The target was an HPt domain-containing protein from Micrococcaceae.

Target sequence: MVNATAPLVCIETLLELEESLGGERHLTRSFVSQYIEMWPQRFDRIYTAIVSGNNADALDSALSLRSSALMVGAAQLGELTNDLIQLLDCRSHPEATRKMASLLSCGNQTVGHLRTLCLCLDKP

Starting binder sequence: SAFKRRANAILDDLEHRTRLSLAATSDEEKIAKGYEVLKKIEEIRQKVANGASSSLILFLIAKLMLSSGLY

The predicted pose of the binder on its target:
């Protein structure tokens, strides 16, 4: 059963970011590359913080993931991270832990998709 | 609009992170930096409310995130 209504990556959102990459705003291009490369560490930080009971660090790392997902158009990852943040706000750590497998799978797919899309769009 | 909601959601996350950092430190330099970030966040919120282009808003947010280590 497919319950997600959001795309894995919203192309329109990504194109909005790429618009500034026409050689005039290199910061946005750098941001997307860093997002791709930081994903494994972001996931590890969230997971470690949740299992160790460090709610403040879990919240900080989840907020980092959600804001960045919204920036690059990673709509599905953003939705999953929003659900995670709500659980962390309620300190429902067992339920948050149960979300981590889905978060990992979605994040891996998102990064793979962004890498492919950025290669297609990144022509100097 | 959908973009305004997305932009404000991003800014809410950045503010929340900044306030978490402020709560976790007694270093005067870090506290001053945190309030500078909050001020910049509010400036961007004003531009969102005033209908600035999505390109400008996204550029300003990306610049803030990179300069402040909020990515």
């Amino acid at each position: 059963m497919v319950n997600a209504t959001a795309p894995l990556v919203c192309i329109e959102t990504l194109l909005e970011l790429e618009e500034s990459l026409g050689g005039e705003r290199h910061l946005t291009r750098s941001f997307v590359s860093q997002y791709i490369e930081m994903w494994p560490q972001r996931f590890d930080r969230i997971y470690t913080a949740i299992v160790s009971g460090n709610n403040a660090d879990a919240l900080d790392s989840a907020l980092s993931l959600r804001s960045s997902a919204l920036m690059v158009g990673a709509a599905q990852l953003g939705e999953l991270t929003n659900d995670l943040i709500q659980l962390l706000d309620c300190r429902s750590h067992p339920e948050a832990t149960r979300k981590m497998a889905s978060l990992l799978s979605c994040g891996n797919q998102t990064v793979g998709h962004l890498r492919t899309l950025c290669l297609c769009l990144d022509k100097p | 609009s959908a973009f305004k909601r997305r932009a404000n959601a991003i800014l809410d996350d950045l503010e929340h992170r900044t306030r978490l950092s402020l709560a976790a430190t007694s270093d005067e330099e870090k506290i001053a930096k945190g309030y500078e970030v909050l001020k910049k966040i509010e400036e961007i919120r004003q531009k969102v409310a005033n209908g600035a282009s999505s390109s400008l808003i996204l550029f300003l947010i990306a610049k803030l995130m990179l300069s402040s280590g909020l990515y």

All the structures and effects described here came from prediction rather than measurement, and real binding may differ.

We began with Arg17Pro, a change that seemed to hurt predicted binding badly. Arg17, in the binder's first helix, had formed a salt bridge with the target's Asp60 and rested against its Leu63 and Ser64. With proline, the binder could not be placed reliably. Proline removes the charge and disrupts helices, and either could have been responsible.

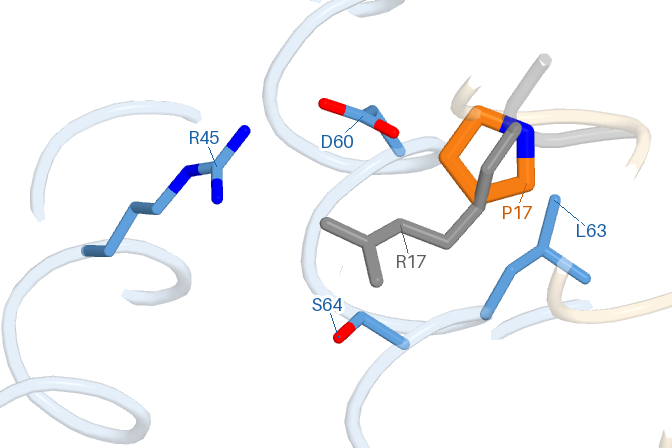
Arg17Pro is shown with the target's Arg45, Asp60, Leu63 and Ser64, with the old side chain gray, the new one orange and target residues blue. Dashes in these pictures mark polar contacts in a single prediction; the description keeps to bonds found in a majority of the models.

Under Ala9Asp, predicted affinity moved upward. The alanine, also in the first helix, had only grazed the target's Leu70. Aspartate lay against the target's Arg66 and formed a salt bridge with it, so an underused position had apparently found a complementary charge. This variant became the parent sequence.

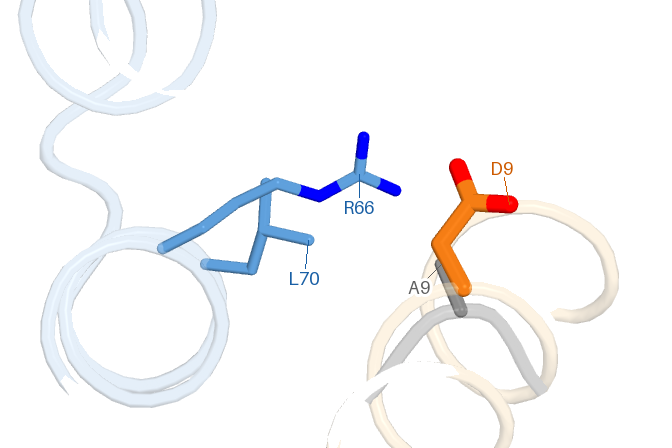
Ala9Asp is shown with the target's Arg66 and Leu70.

In silico, the affinity of Leu58Val + Met65Phe fell far below that of the parent sequence. Both positions lay in the binder's third helix. Valine kept leucine's contact with the target's Glu16 and added its Leu17 and Ser20. Phenylalanine kept methionine's contacts with the target's Ser67 and Met71 but lost Phe31. A rigid ring may have fitted less well than a flexible chain, though this step could not separate the two changes.

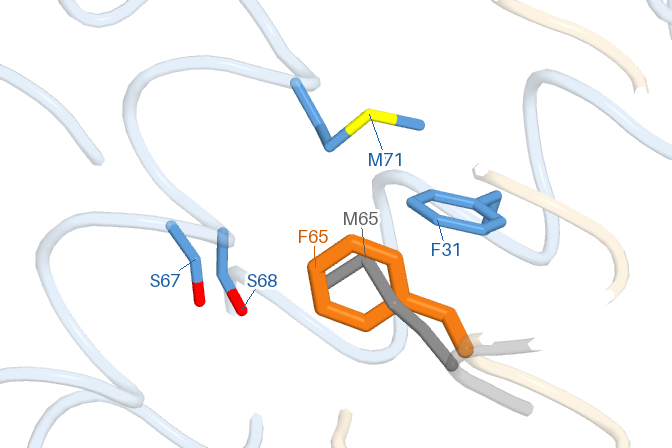
Met65Phe is shown with the target's Phe31, Ser67, Ser68 and Met71.

In terms of binding the target, Asp13Ser presumably made the binder far inferior to the parent sequence. Asp13, one turn from Asp9, had packed against the target's Leu63 and Arg66 and paired with the arginine's charge. The short, neutral serine hardly reached either, and the binder's Asp9 also lost its packing on Arg66. This suggested that the two aspartates worked together.

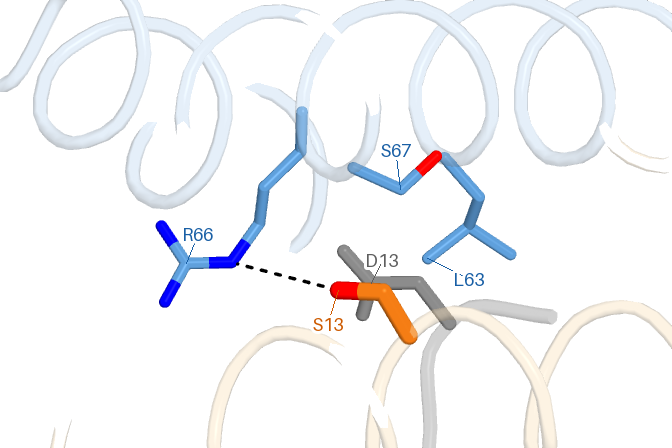
Asp13Ser is shown with the target's Leu63, Arg66 and Ser67.

The Ile10Asp change seemed very damaging to predicted binding. Ile10, in the first helix, had nestled against the target's Leu70 and Met71, and the variant had no dependable bound arrangement. Burying a carboxylate against such greasy side chains is costly, which probably mattered here.

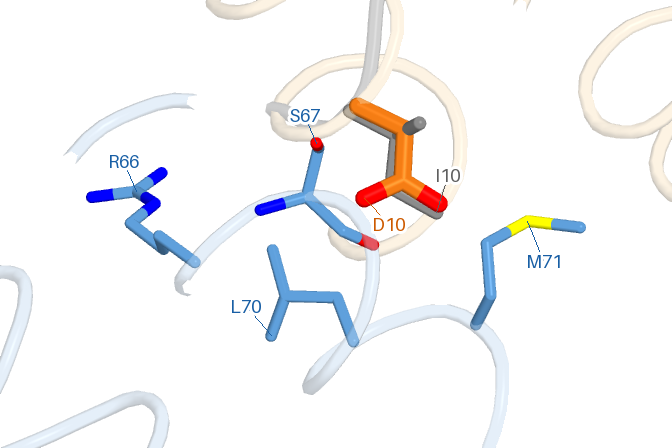
Ile10Asp, laid onto the earlier design's pose, is shown with the target's Arg66, Ser67, Leu70 and Met71.

Under Arg6Val + Phe59Leu, modelled affinity moved downward. Arg6, early in the first helix, had made a salt bridge to the target's Glu16 and a hydrogen bond to the backbone of its Leu70. Valine could make neither. Position 59, in the third helix, only brushed the target's Ser20 region before and after, so the arginine was the likelier source of the loss, though that remained unproven.

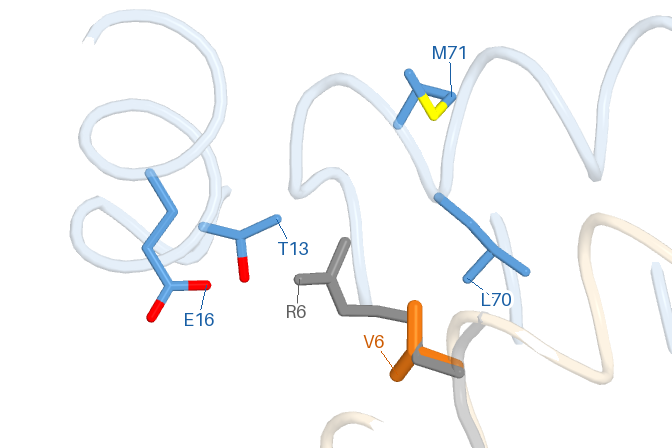
Arg6Val is shown with the target's Thr13, Glu16, Leu70 and Met71.

In silico, the Arg17Gln variant's affinity declined steeply relative to the parent sequence. Glutamine still touched the target's Leu63 and Ser64 and hydrogen-bonded to its Asp60, but the salt bridge was gone, as was the contact between the binder's Tyr71 and the target's Met38. Pairing with Asp60 evidently outweighed any repulsion from the target's nearby Arg45.

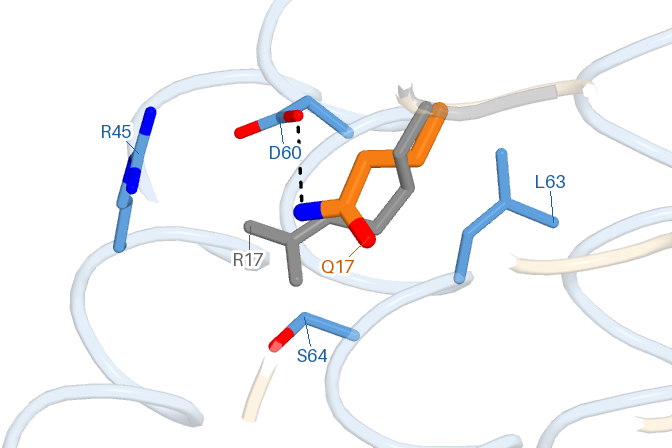
Arg17Gln is shown with the target's Arg45, Asp60, Leu63 and Ser64.

For binding the target, Leu14Ala + Arg17Gln was predicted to be much poorer than the parent sequence. Leu14, in the first helix, had barely reached the target's Ser67, yet this time no trustworthy complex emerged. The glutamine had already been costly alone, and shortening the leucine may also have loosened the binder's own fold.

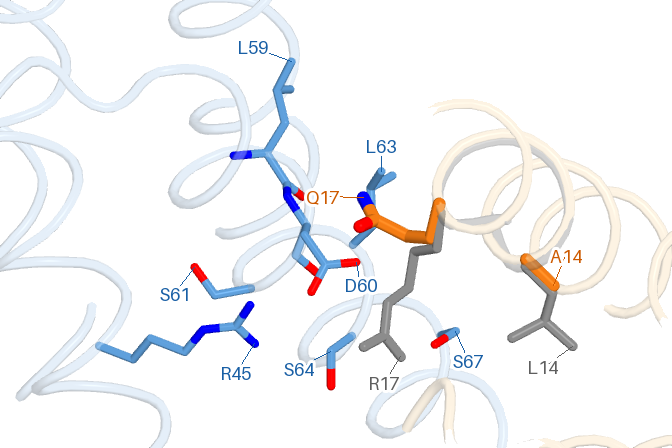
Leu14Ala + Arg17Gln, laid onto the earlier design's pose, is shown with the target's Asp60, Leu63, Ser64 and Ser67.

The Leu20Tyr change seemed to hurt predicted affinity. Leu20, farther along the first helix, had sat against the target's Leu59 and Asp60. Tyrosine gave up both and leaned on the target's Ala56 instead, perhaps because its ring was too bulky for the original spot.

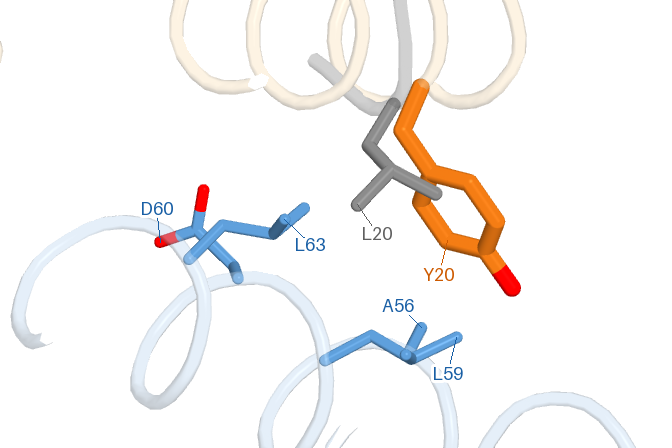
Leu20Tyr is shown with the target's Ala56, Leu59, Asp60 and Leu63.

Under Ile10Ala + Asp13Leu, expected affinity dropped sharply, and the binder's placement became uncertain. Alanine offered little to replace isoleucine against the target's Leu70 and Met71, while leucine could not pair with the charge of its Arg66. Either loss might have sufficed.

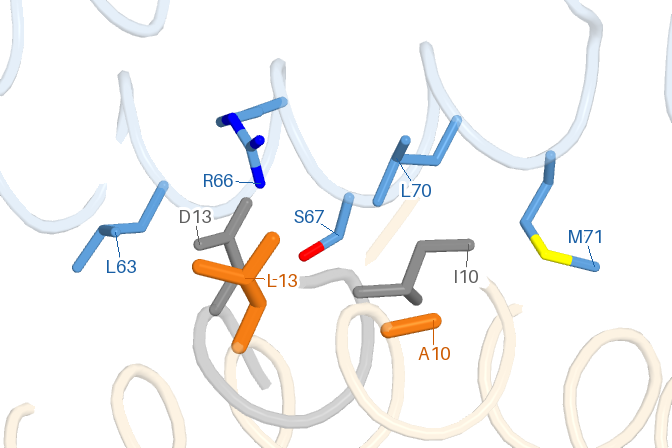
Ile10Ala + Asp13Leu is shown with the target's Leu63, Arg66, Ser67, Leu70 and Met71.

In silico, Arg17Ile + Leu58Asn bound far more weakly than the parent sequence. Isoleucine preserved the packing on the target's Leu63 and Ser64 but abandoned Asp60. Asparagine left the target's Glu16 for Leu17 and Ser20, hydrogen-bonding to the serine. New contacts elsewhere did not compensate. The result fitted a need for charge at binder position 17, although the asparagine may have contributed.

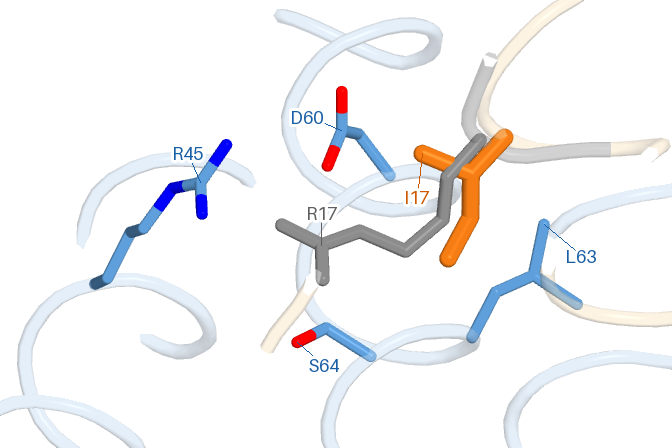
Arg17Ile is shown with the target's Arg45, Asp60, Leu63 and Ser64.

As a partner for the target, Met65His was predicted to be greatly inferior to the parent sequence. Methionine had lain across the target's Phe31, Ser67 and Met71, and histidine left the complex without a convincing arrangement. As with phenylalanine earlier, a stiff ring may have suited this largely nonpolar patch poorly.

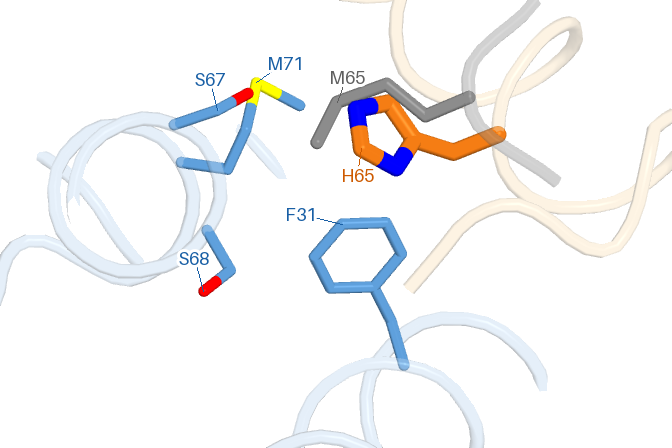
Met65His is shown with the target's Phe31, Ser67, Ser68 and Met71.

The Arg6Lys + Leu58Met changes seemed to weaken predicted binding severely. Lysine kept the salt bridge to the target's Glu16 but lost the hydrogen bond to the backbone of its Leu70. Methionine shifted from the target's Glu16 to Met71, and the binder's Leu20 slipped off the target's Asp60. These modest shifts did not fully explain so large a drop.

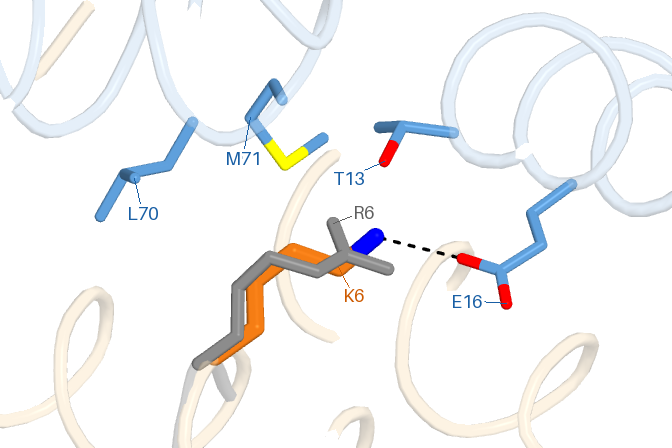
Arg6Lys is shown with the target's Thr13, Glu16, Leu70 and Met71.

Under Leu70Gln, computed affinity went down. This residue, in the binder's terminal loop, only skimmed the target's Ser67 in either form. However, the binder's Tyr71 lost the target's Met38, and the binder's Leu20 lost the target's Asp60, so the effect was probably indirect.

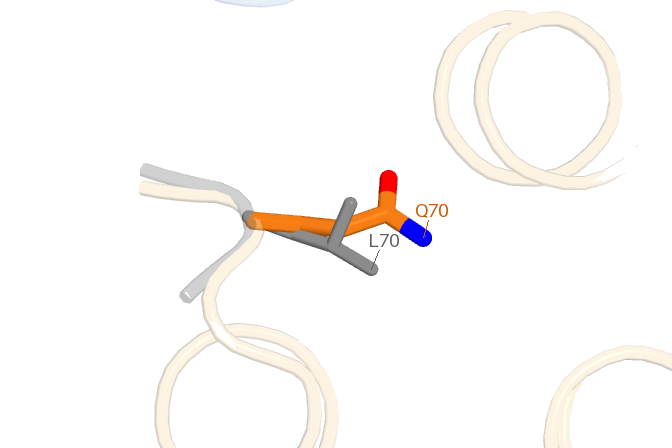
Leu70Gln is shown with no target residue close enough to be drawn.

In silico, the affinity of Ile10Thr + His16Gln sank well below that of the parent sequence, and no credible binding mode remained. In the first helix, Ile10 had covered the target's Leu70 and Met71, and His16 its Leu63. Threonine is smaller and more polar than isoleucine, echoing the earlier trouble at position 10, but the glutamine could have shared the blame.

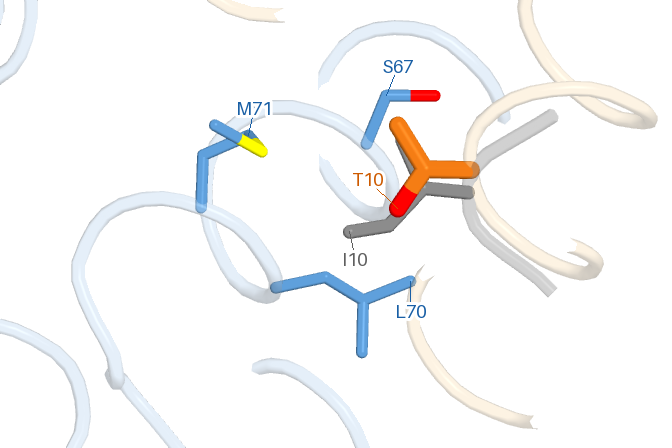
Ile10Thr is shown with the target's Ser67, Leu70 and Met71.

In terms of predicted binding, Leu20Met + Ala62Arg made the binder superior to the parent sequence. Methionine retained leucine's contacts with the target's Leu59 and Asp60. In the third helix, Ala62 had scarcely reached the target, whereas arginine stretched along its Leu21, Phe31 and Met71 and hydrogen-bonded to both the side chain and backbone of its Ser20. The binder's Ile61 and Met65, meanwhile, let go of that Met71. Filling this space plausibly helped, though neither change was tested alone. Both were carried into the new parent sequence.

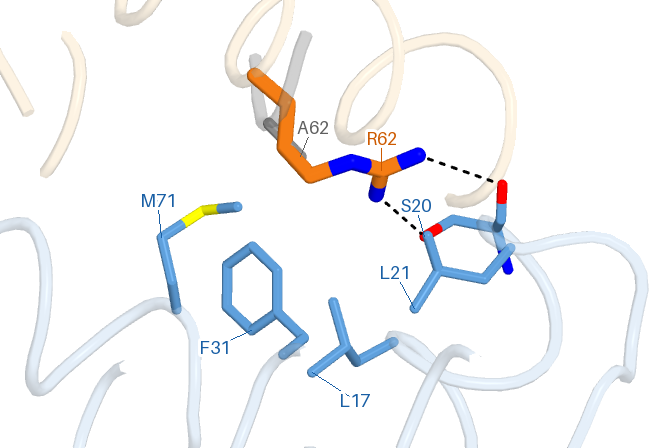
Ala62Arg is shown with the target's Ser20, Leu21, Phe31 and Met71.

The Arg17Ile + Arg62His changes seemed to harm predicted binding greatly, leaving the binder without a reliable position. Isoleucine could not form the salt bridge to the target's Asp60, and histidine probably lacked the reach to span its Ser20, Leu21, Phe31 and Met71. How much each mattered was unresolved.

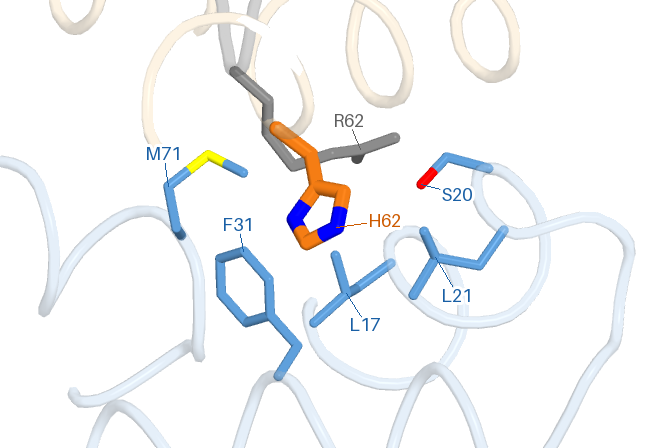
Arg62His is shown with the target's Leu17, Ser20, Leu21, Phe31 and Met71.

The best design overall therefore carried Ala9Asp + Leu20Met + Ala62Arg. It was predicted to bind far better than the starting binder, with a confidently modelled interface.

Final binder sequence: SAFKRRANDILDDLEHRTRMSLAATSDEEKIAKGYEVLKKIEEIRQKVANGASSSLILFLIRKLMLSSGLY

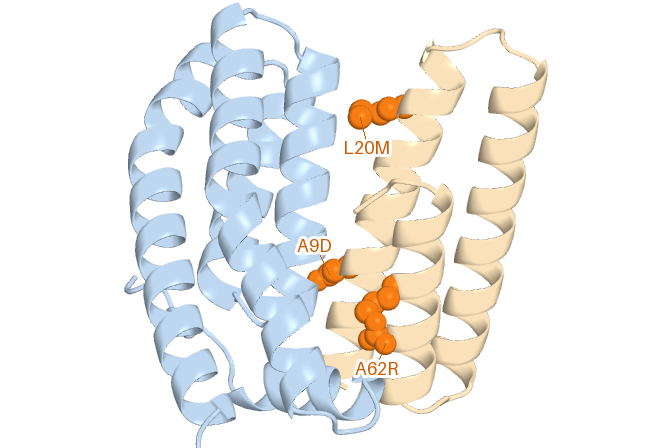
The whole final complex is shown with the target pale blue, the binder pale orange and the Ala9Asp, Leu20Met and Ala62Arg side chains as orange spheres.

So what did this target want? The predictions favored matched charges along the binder's first helix: aspartates at 9 and 13 facing the target's Arg66, arginine at 17 facing its Asp60 and, less certainly, arginine at 6 facing its Glu16. Among these, they favored nonpolar packing, with isoleucine at binder position 10 against the target's Leu70 and Met71, and methionine or leucine at 20 against its Leu59. In the binder's third helix, the best design kept Leu58 and used a long arginine at 62 to combine packing with hydrogen bonds to the target's Ser20, although the evidence for both came from paired changes.

The predictions argued against neutralizing binder positions 13 or 17, making position 10 small or polar, and placing rings at 20 or 65. Even the binder's Leu70, at the fringe of the interface, was better left as leucine than turned into glutamine.